Designing an antibody Fv against prefoldin subunit 5

The target is prefoldin subunit 5 (PFD5) of Arabidopsis thaliana: MASSSSRGEMEKMGIDQLKALKEQADLEVNLLQDSLNNIRTATVRLDAAAAALNDLSLRPQGKKMLVPLTASLYVPGTLDEADKVLVDIGTGYFIEKTMDDGKDYCQRKINLLKSNFDQLFEVAAKKKSVADEAGMVLQAKVKQLTAATTS

The starting Fv, with each chain numbered sequentially, is: VH: EVQLVESGGGLVRPGRSLRLSCTVSGFTFGDYYMSWVRQAPGKGLEWISFIRSKAYGGTTEYAASVKGRFTISRDDSKNIAYLQMNSLKTEDTAVYYCARDEDYGIYWEGYFDLWGQGTTVTVSS VL: DIQMTQSPSSLSASVGDRVTITCRTSQGISSALAWYQQKPGKAPKLLIFDASSLESGVPSRFSGSGSGTVFTLTISSLQPEDFAAYYCQQFNSYPLTFGQGTRLEIK

Modelled complex:
């Protein structure tokens, strides 16, 4: 729970302290935004993998299909074993799973990433609020100082 | 050498406080999530708390048995994880382990591939 | 909270025996289950993750199986160093929970 007392503490801070607070908060927001983007990218990859596994499970053994050799070159091929897949577990290791187990693995990871995204989004929003509030207090203090020196 | 070393355990009276430390070496601590797991004498394992890496929010989770009394924290510059234990009860008597989550980046899992040797906390009058 | 129940709570066996320990969960956890070995006075050691995947350096006599709510750890030919306590742990949701443990003793 963000405390309303943090606003009061900011108003007691000097200009140099407020600049440091805002700079640190901005850096943390940027880091969190990068992590949110990474989670979004991984979720898209897993959604695509789940869709591919679903498509493969609907095909009989031996059905002809295009097998990718590169991103833009395909060759004809056939499914050799329609109920087995290799799953990248994120460490450079692949483990063999049934088609259904592979789908379950993808869904579990997608659910985990969505939960992580939601939690991280809330943290980023709170840190952004701190940065914005520090900026507003800083602006007000600079304005007061400027008014005092020009009047 | 990859290791976790707990410290700060001891004998303490009920209602008092104690802080445990988990010193990390041999890997990039800031990239990992960390947990505390305890084991009461002659009993099984109980997960009590974890903290995420700062890149993923530095947020925390607690078991109901310790929520509101215990606080997990981390200092990545010193490679130390902490467990602040307040309002200690006799039921908190246990060996306390810190444990590393086997998670790489965004695919954290919640199982533990590296454990410290533990530090003993005894809460008795 | 996901409750984890291991059976048996204790087991006596001889070297060379095939041993099976079961872990039942109060709700489905897909494959989000790990197994640990703990010897007296020592920290737990990871054996199996993701229900059936063997951790690096763990002897191949250890195997795991199961999905959903029922999981097993099997030791195909018991060795003297395998007498220890064994714990299952779910990592499907927080709070993370462990089984109560199974003590494997020499007969």
């Amino acid at each position: 729970m963000a405390s309303s007392s943090s606003r009061g503490e900011m108003e007691k801070m000097g200009i140099d302290q407020l600049k440091a607070l805002k700079e640190q908060a901005d850096l943390e927001v940027n880091l969190l935004q990068d992590s949110l983007n990474n989670i979004r990218t991984a979720t898209v990859r897993l959604d695509a993998a789940a869709a591919a596994l679903n498509d493969l499970s609907l095909r009989p053994q031996g059905k002809k299909m295009l097998v990718p050799l590169t991103a833009s070159l395909y060759v004809p091929g056939t499914l050799d074993e329609a109920d087995k897949v290799l799953v990248d577990i994120g460490t450079g290791y692949f483990i063999e799973k049934t088609m259904d187990d592979g789908k379950d693995y993808c869904q579990r990871k997608i659910n985990l990433l969505k939960s992580n995204f939601d939690q991280l989004f809330e943290v980023a929003a709170k840190k952004k609020s701190v940065a914005d509030e520090a900026g507003m207090v800083l602006q007000a203090k600079v304005k007061q100082l400027t008014a005092a020196t020009t009047s | 050498e990859v290791q976790l070393v707990e410290s700060g355990g001891g004998l303490v009276r009920p209602g008092r406080s104690l802080r445990l430390s988990c010193t990390v070496s041999g890997f990039t601590f800031g990239d990992y999530y960390m947990s505390w797991v305890r084991q009461a004498p002659g009993k099984g394992l109980e997960w009590i708390s974890f903290i995420r890496s700062k890149a993923y929010g530095g947020t925390t989770e607690y078991a109901a048995s310790v929520k509101g009394r215990f606080t997990i924290s981390r200092d990545d510059s010193k490679n130390i994880a902490y467990l602040q234990m307040n309002s200690l009860k006799t039921e908190d008597t246990a060996v306390y382990y810190c444990a590393r989550d086997e998670d790489y980046g965004i695919y954290w899992e919640g199982y533990f591939d590296l454990w410290g040797q533990g530090t003993t906390v005894t809460v008795s009058s | 909270d996901i409750q984890m129940t291991q059976s048996p709570s204790s087991l006596s066996a001889s070297v060379g025996d095939r041993v099976t320990i079961t872990c039942r969960t109060s709700q489905g956890i897909s494959s989000a289950l790990a197994w640990y070995q703990q010897k007296p006075g020592k920290a737990p050691k990871l054996l199996i993750f993701d229900a059936s995947s063997l951790e690096s350096g763990v002897p191949s006599r250890f195997s795991g199986s199961g999905s959903g709510t029922v999981f097993t750890l099997t030791i195909s030919s018991l060795q003297p160093e395998d007498f220890a306590a064994y714990y299952c742990q779910q990592f499907n949701s927080y709070p993370l929970t462990f089984g109560q443990g199974t003590r494997l003793e020499i007969k």

Every structure and binding outcome here comes from computation, not measurement.

Q: VH Y33 has no steady target contact, while VH I106 rests against target N38, I39, A42 and L113. What is the predicted consequence of VH Y33A/I106L?

A: Essentially unaltered binding, so the starting design remains the baseline. Leucine keeps only the contact with target N38, a loss the outcome does not reflect.

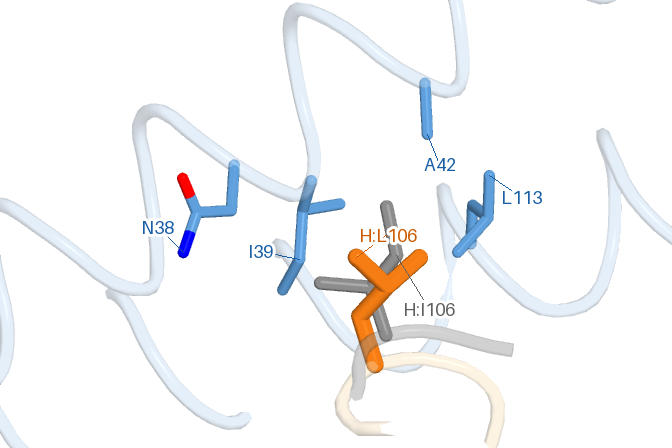
VH I106L beside target N38, I39, A42 and L113, with the old side chain gray, the new one orange and the target blue. Throughout, dashed lines are the polar contacts of just the one model drawn; only those that persist from model to model count as bonds in the text.

Q: VL S53 grazes target I95, while VH Y33 and VL L96 lack steady contacts. Is VH Y33T with VL S53T/L96Y predicted to bind less or more avidly?

A: More avidly, and this variant becomes the baseline. VL T53 hydrogen-bonds to target K97, which loses its salt bridge to VL D50. VH Y107 gains contact with target L112 and a hydrogen bond to the target I89 backbone. These bonds may explain the gain, though no substitution is isolated.

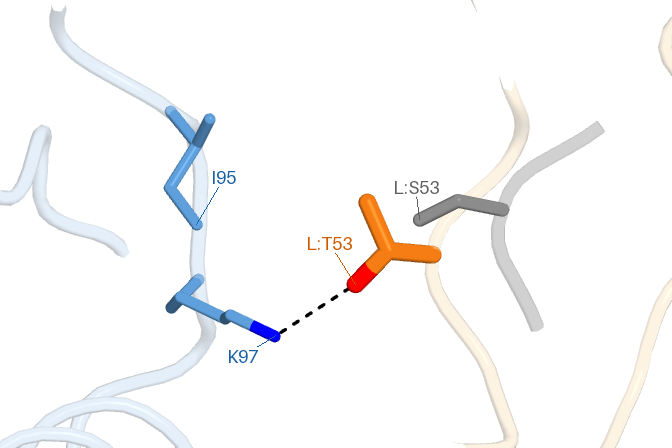
VL S53T beside target I95 and K97.

Q: Of those three new residues, only VL T53 engages the target, at K97. After VH T33A with VL T53E/Y96L, is the Fv expected to attach better?

A: No, less well. VL E53 lies against target I95 without the bond to K97, the pose shifts, and VH Y107 loses target L46 and N116. A glutamate near a lysine evidently does not guarantee a salt bridge.

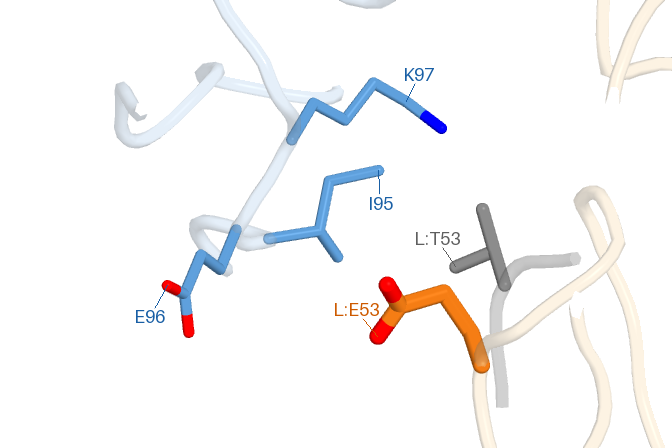
VL T53E beside target I95, E96 and K97.

Q: In CDR-H3, VH Y104 touches target I89 and T91, and VH Y107 reaches target L46, I89, K109, L112, L113 and N116. VH W108 covers target N116, Q119 and L120, VH E109 pairs with target R108 and K109, and VL S31 bonds to that same arginine. Does VH Y104I/Y107H/W108Y/E109D with VL S31E reduce the predicted hold?

A: Yes, the hold is reduced. In a shifted pose, VH I104 loses contact, VH H107 keeps only target K109 and L113, VH Y108 only N116, and VH D109 only K109. The smaller side chains probably give up more than a new salt bridge from VL E31 to target R108 repays.

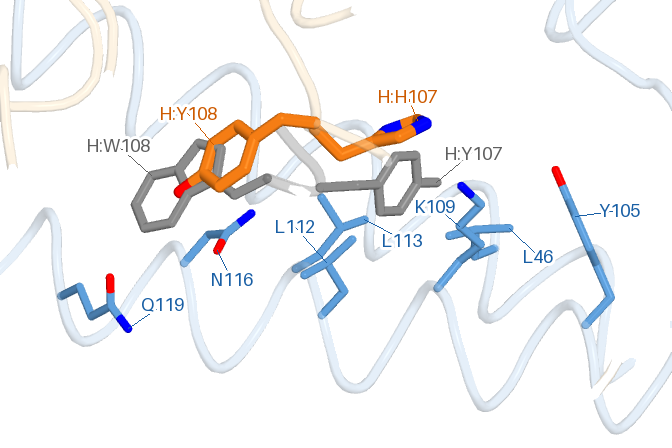
VH Y107H/W108Y beside target L46, Y105, K109, L112, L113, N116 and Q119.

Q: VH Y107 and W108 have those same broad contacts, and VH G57 skims target L32, L120 and V123. VL D50 pairs with target R108, which VL F91 brushes. Weaker or stronger in the model: VH G57Y/Y107W/W108T with VL D50W/F91E?

A: Far weaker. The pose moves, VH T108 has no steady contact, VH W107 misses target L46, I89 and K109, and VL W50 cannot form the salt bridge. New packing by VH Y57 and VL W50 apparently fails to compensate.

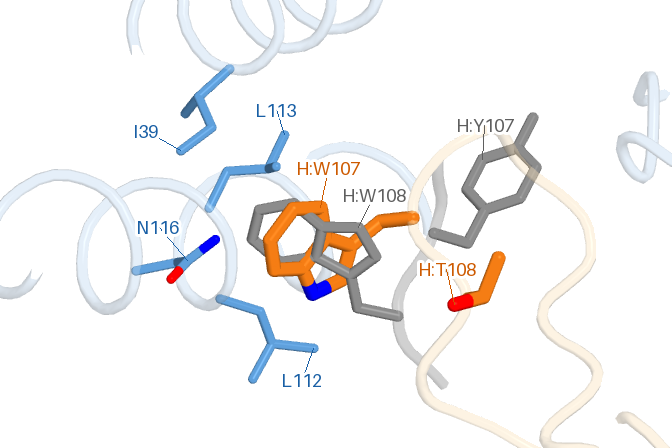
VH Y107W/W108T beside target I39, L112, L113 and N116, with the old binder laid onto the new pose.

Q: VH Y104 touches target I89 and T91, VL D50 and T53 engage target R108 and K97 respectively, and VH G105 and G110 lack steady contacts. Would VH Y104W/G105P/G110D with VL D50E/T53I bind any differently in the model?

A: Yes, slightly more strongly, making this the baseline. VL E50 pairs with both target R108 and K109 and leans on Y105, plausibly thanks to its longer reach. VL I53 meets hydrophobic target I95, and VH W104 meets target G90 and T91. Several lost hydrogen bonds may limit the gain.

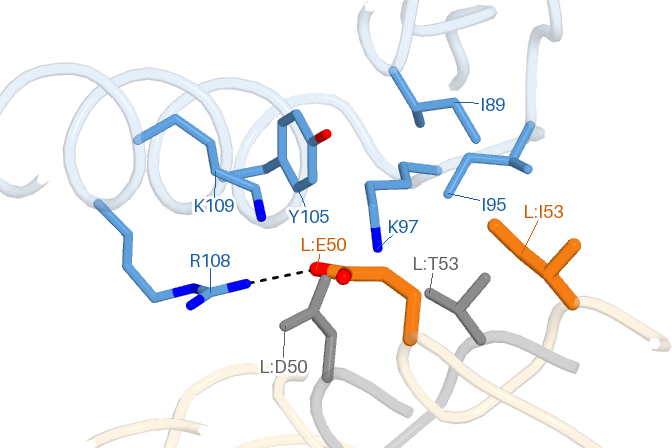
VL D50E/T53I beside target I89, I95, K97, Y105, R108 and K109.

Q: VH W104 lies on target G90 and T91, while VH T33 and P105 have no steady partner. What does VH T33W/W104Y/P105D do to predicted binding?

A: It reduces binding. None of the new residues holds a target contact. Lost tryptophan packing may contribute, but the contacts alone do not establish the cause.

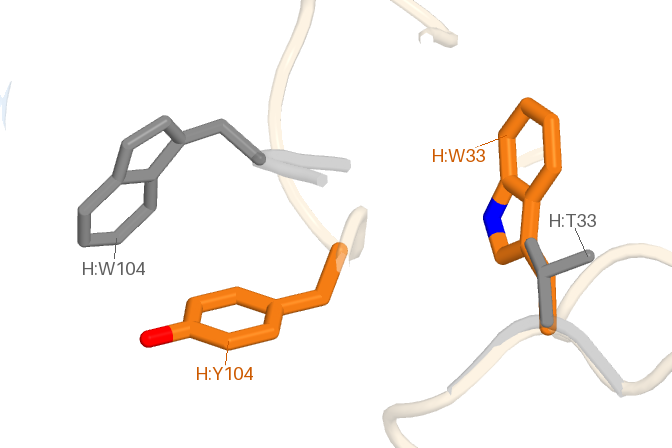
VH T33W/W104Y, with the old binder laid onto the new pose.

Q: Near VH W104, VH I106 touches target I39 and L113, and VH Y107 touches target K109 and L113. Is VH W104Y/I106L/Y107F expected to bind less or more avidly than the baseline?

A: About equally avidly, so the baseline stays. VH F107 preserves the tyrosine's contacts, suggesting the ring matters more than its hydroxyl. VH L106 trades target L113 for N38, and both positions keep their backbone bonds to target N116. VH Y104 again loses contact, here without evident cost.

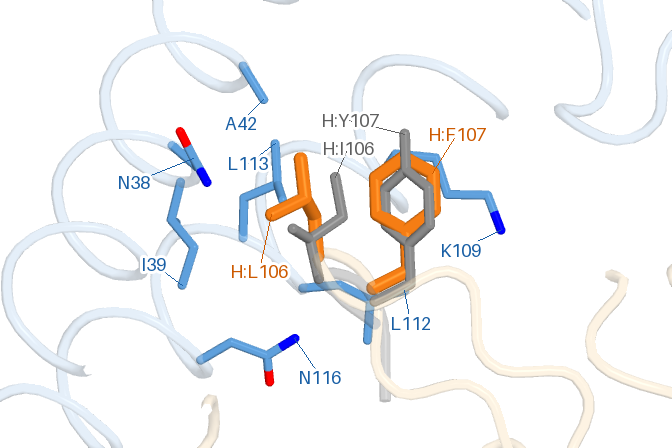
VH I106L/Y107F beside target N38, I39, A42, K109, L112, L113 and N116.

Q: VH T59 just reaches target V123, VH W104 sits on target G90 and T91, and VH E102 and P105 lack steady contacts. After VH T59I/E102R/W104E/P105D, is the Fv predicted to attach better?

A: Yes, and all four substitutions carry forward. VH I59 settles against target Q119 and V123, a helical patch that probably suits a more hydrophobic side chain. VH R102 only brushes target T91 and Y93, and the new acidic residues find no steady partner. Individual contributions remain uncertain.

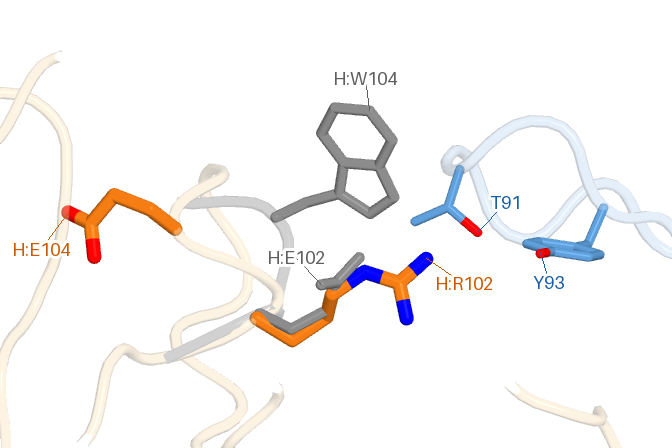
VH E102R/W104E beside target T91 and Y93, with the old binder laid onto the new pose.

Q: VH D31, in CDR-H1, makes no lasting contact. Does VH D31Y reduce the modelled hold?

A: No, the hold is about the same, and the baseline stands. The tyrosine also fails to engage the target, which probably explains why.

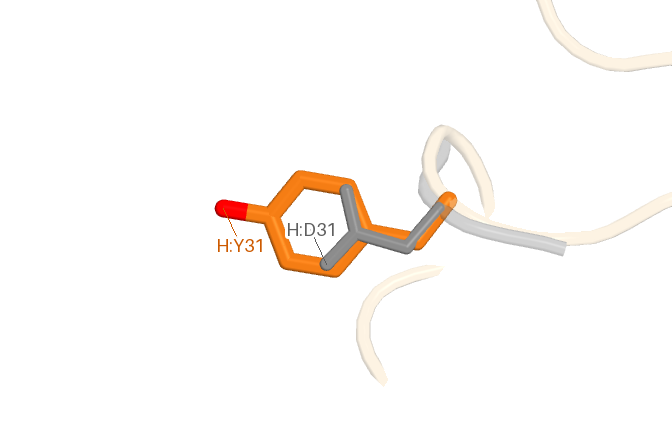
VH D31Y, with no target residue close enough to draw.

Q: In CDR-L2, VL I53 lies against target I89, Y93 and I95, and VL S56 grazes target Y93. Weaker or stronger by prediction: VL I53F/S56T?

A: Neither, so the variant is set aside. Both positions lose target Y93, but VL F53 still covers target I89 and I95, which seem to accept either hydrophobic side chain.

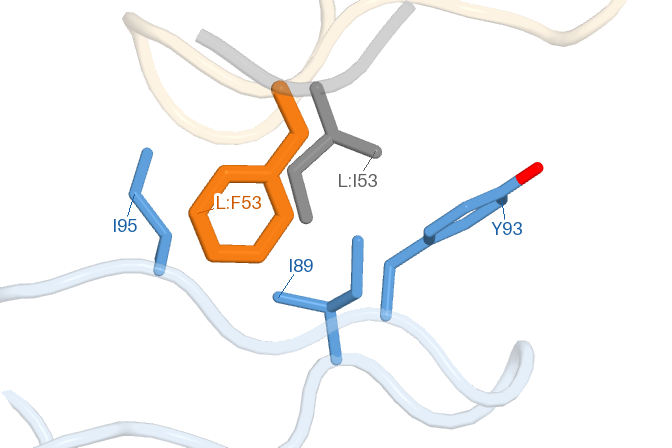
VL I53F beside target I89, Y93 and I95.

Q: VH F50 and G58, in CDR-H2, have no steady target partner. Would VH F50Y/G58Y change computed binding?

A: Essentially no, and the baseline is unchanged. Neither tyrosine makes a lasting contact, so the added groups appear to offer little.

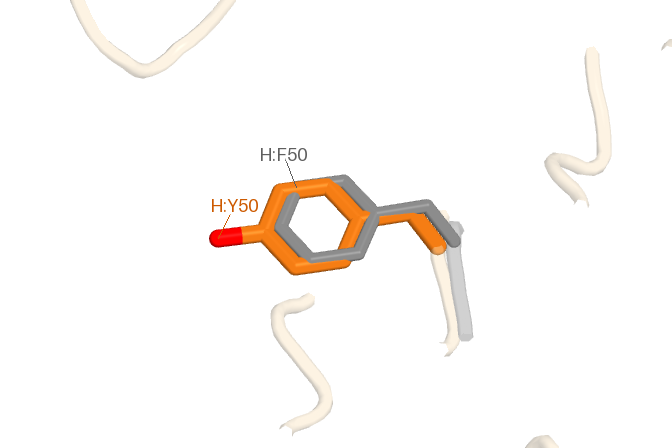
VH F50Y, with no target residue close enough to draw.

Q: VL N92, in CDR-L3, skims target R108 and L112, while VH G58 lacks contact. What is the predicted consequence of VH G58Y with VL N92L?

A: Slightly enhanced binding, and both substitutions join the baseline. VL L92 rests on target R108, perhaps using the arginine's nonpolar stem. VH Y58 again has no steady contact, making the leucine the likelier contributor, though it is not tested alone.

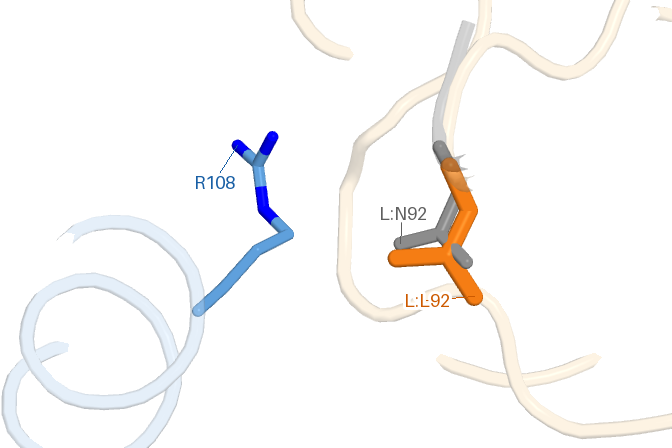
VL N92L beside target R108.

Q: VH I106 fits against target I39, A42 and L113, VL S31 grazes target K97, Y105 and R108, and VL L92 rests on that arginine. Is VH I106F with VL S31D/L92N predicted to bind less or more avidly?

A: Less avidly. VH F106 exchanges target L113 for N38. VL D31 forms salt bridges with target K97 and R108, but VL E50 switches from that arginine to target K109, and VL N92 only skims it. Leucine at VH 106 makes a similar exchange without evident harm, so phenylalanine's bulk or the rearrangement around target R108 may be responsible.

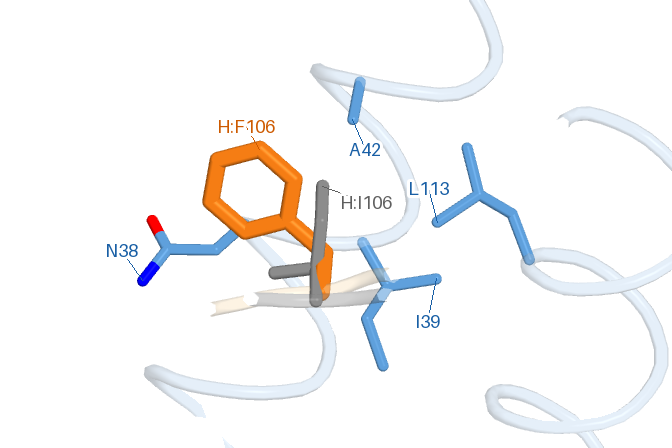
VH I106F beside target N38, I39, A42 and L113.

Q: VH R102, VH D103 and VL Y94 have no steady contacts in this baseline. After VH R102Y/D103G with VL Y94T, is the Fv expected to attach better?

A: No, about as before, so none is kept. VH Y102 only brushes target T91, and VH Y56 gains target L120. The substituted positions appear peripheral.

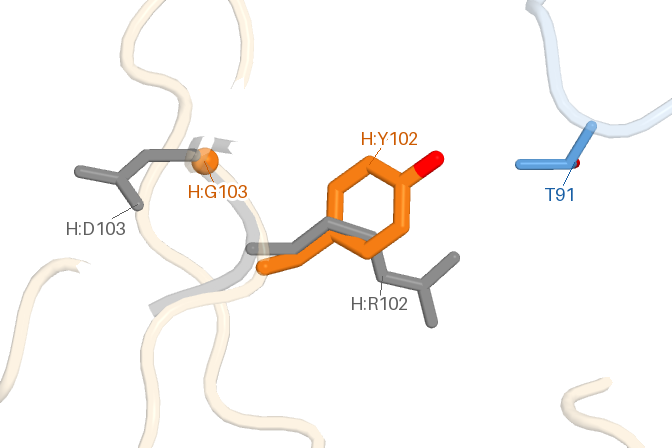
VH R102Y/D103G beside target T91.

Q: Neither VH D103 nor VH E104 holds a target contact. Does VH D103G/E104P reduce the predicted hold?

A: No, it is essentially unaffected, and the baseline stays. Neither new residue engages the target, and the two charges seem dispensable.

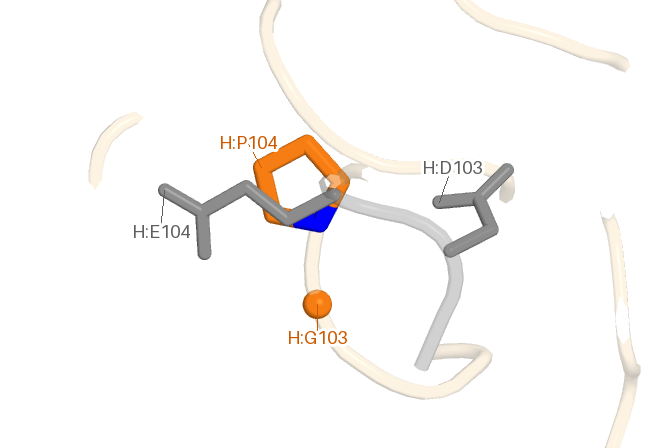
VH D103G/E104P, with no target residue close enough to draw.

The best design carries VH Y33T/G58Y/T59I/E102R/Y104E/G105D/G110D and VL D50E/S53I/N92L/L96Y. It is predicted to bind far better than the start, with moderate confidence in the modelled interface. Its sequence is: VH: EVQLVESGGGLVRPGRSLRLSCTVSGFTFGDYTMSWVRQAPGKGLEWISFIRSKAYGYITEYAASVKGRFTISRDDSKNIAYLQMNSLKTEDTAVYYCARDRDEDIYWEDYFDLWGQGTTVTVSS VL: DIQMTQSPSSLSASVGDRVTITCRTSQGISSALAWYQQKPGKAPKLLIFEASILESGVPSRFSGSGSGTVFTLTISSLQPEDFAAYYCQQFLSYPYTFGQGTRLEIK

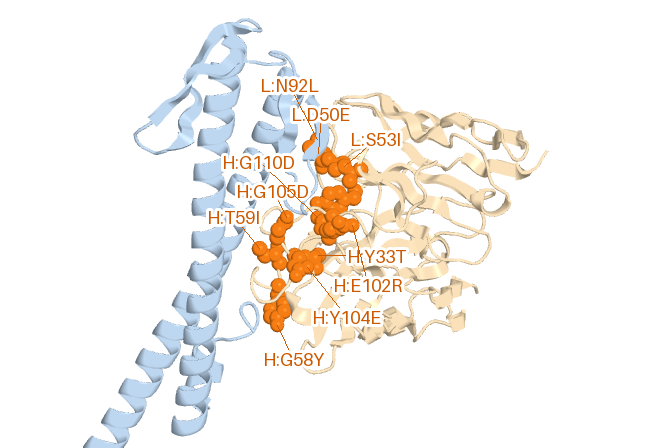
The final complex, with the target pale blue, the binder pale orange and side chains that differ from the start as orange spheres.

The predictions favor a CDR-H3 core against the target helices. This means isoleucine or leucine at VH 106 near target I39, tyrosine or phenylalanine at VH 107 against target K109 and L113, tryptophan at VH 108 over target N116 and Q119, and glutamate at VH 109 pairing with target R108 and K109.

Around that core, favored designs place VL E50 and L92 at target R108, a hydrophobic VL 53 on target I89 and I95, and VH I59 against target V123. These preferences are inferred from grouped substitutions. The predictions disfavor variants that shrink or extensively remodel the core, even when they add salt bridges or aromatic packing elsewhere, and show little benefit from rings that never reach the target.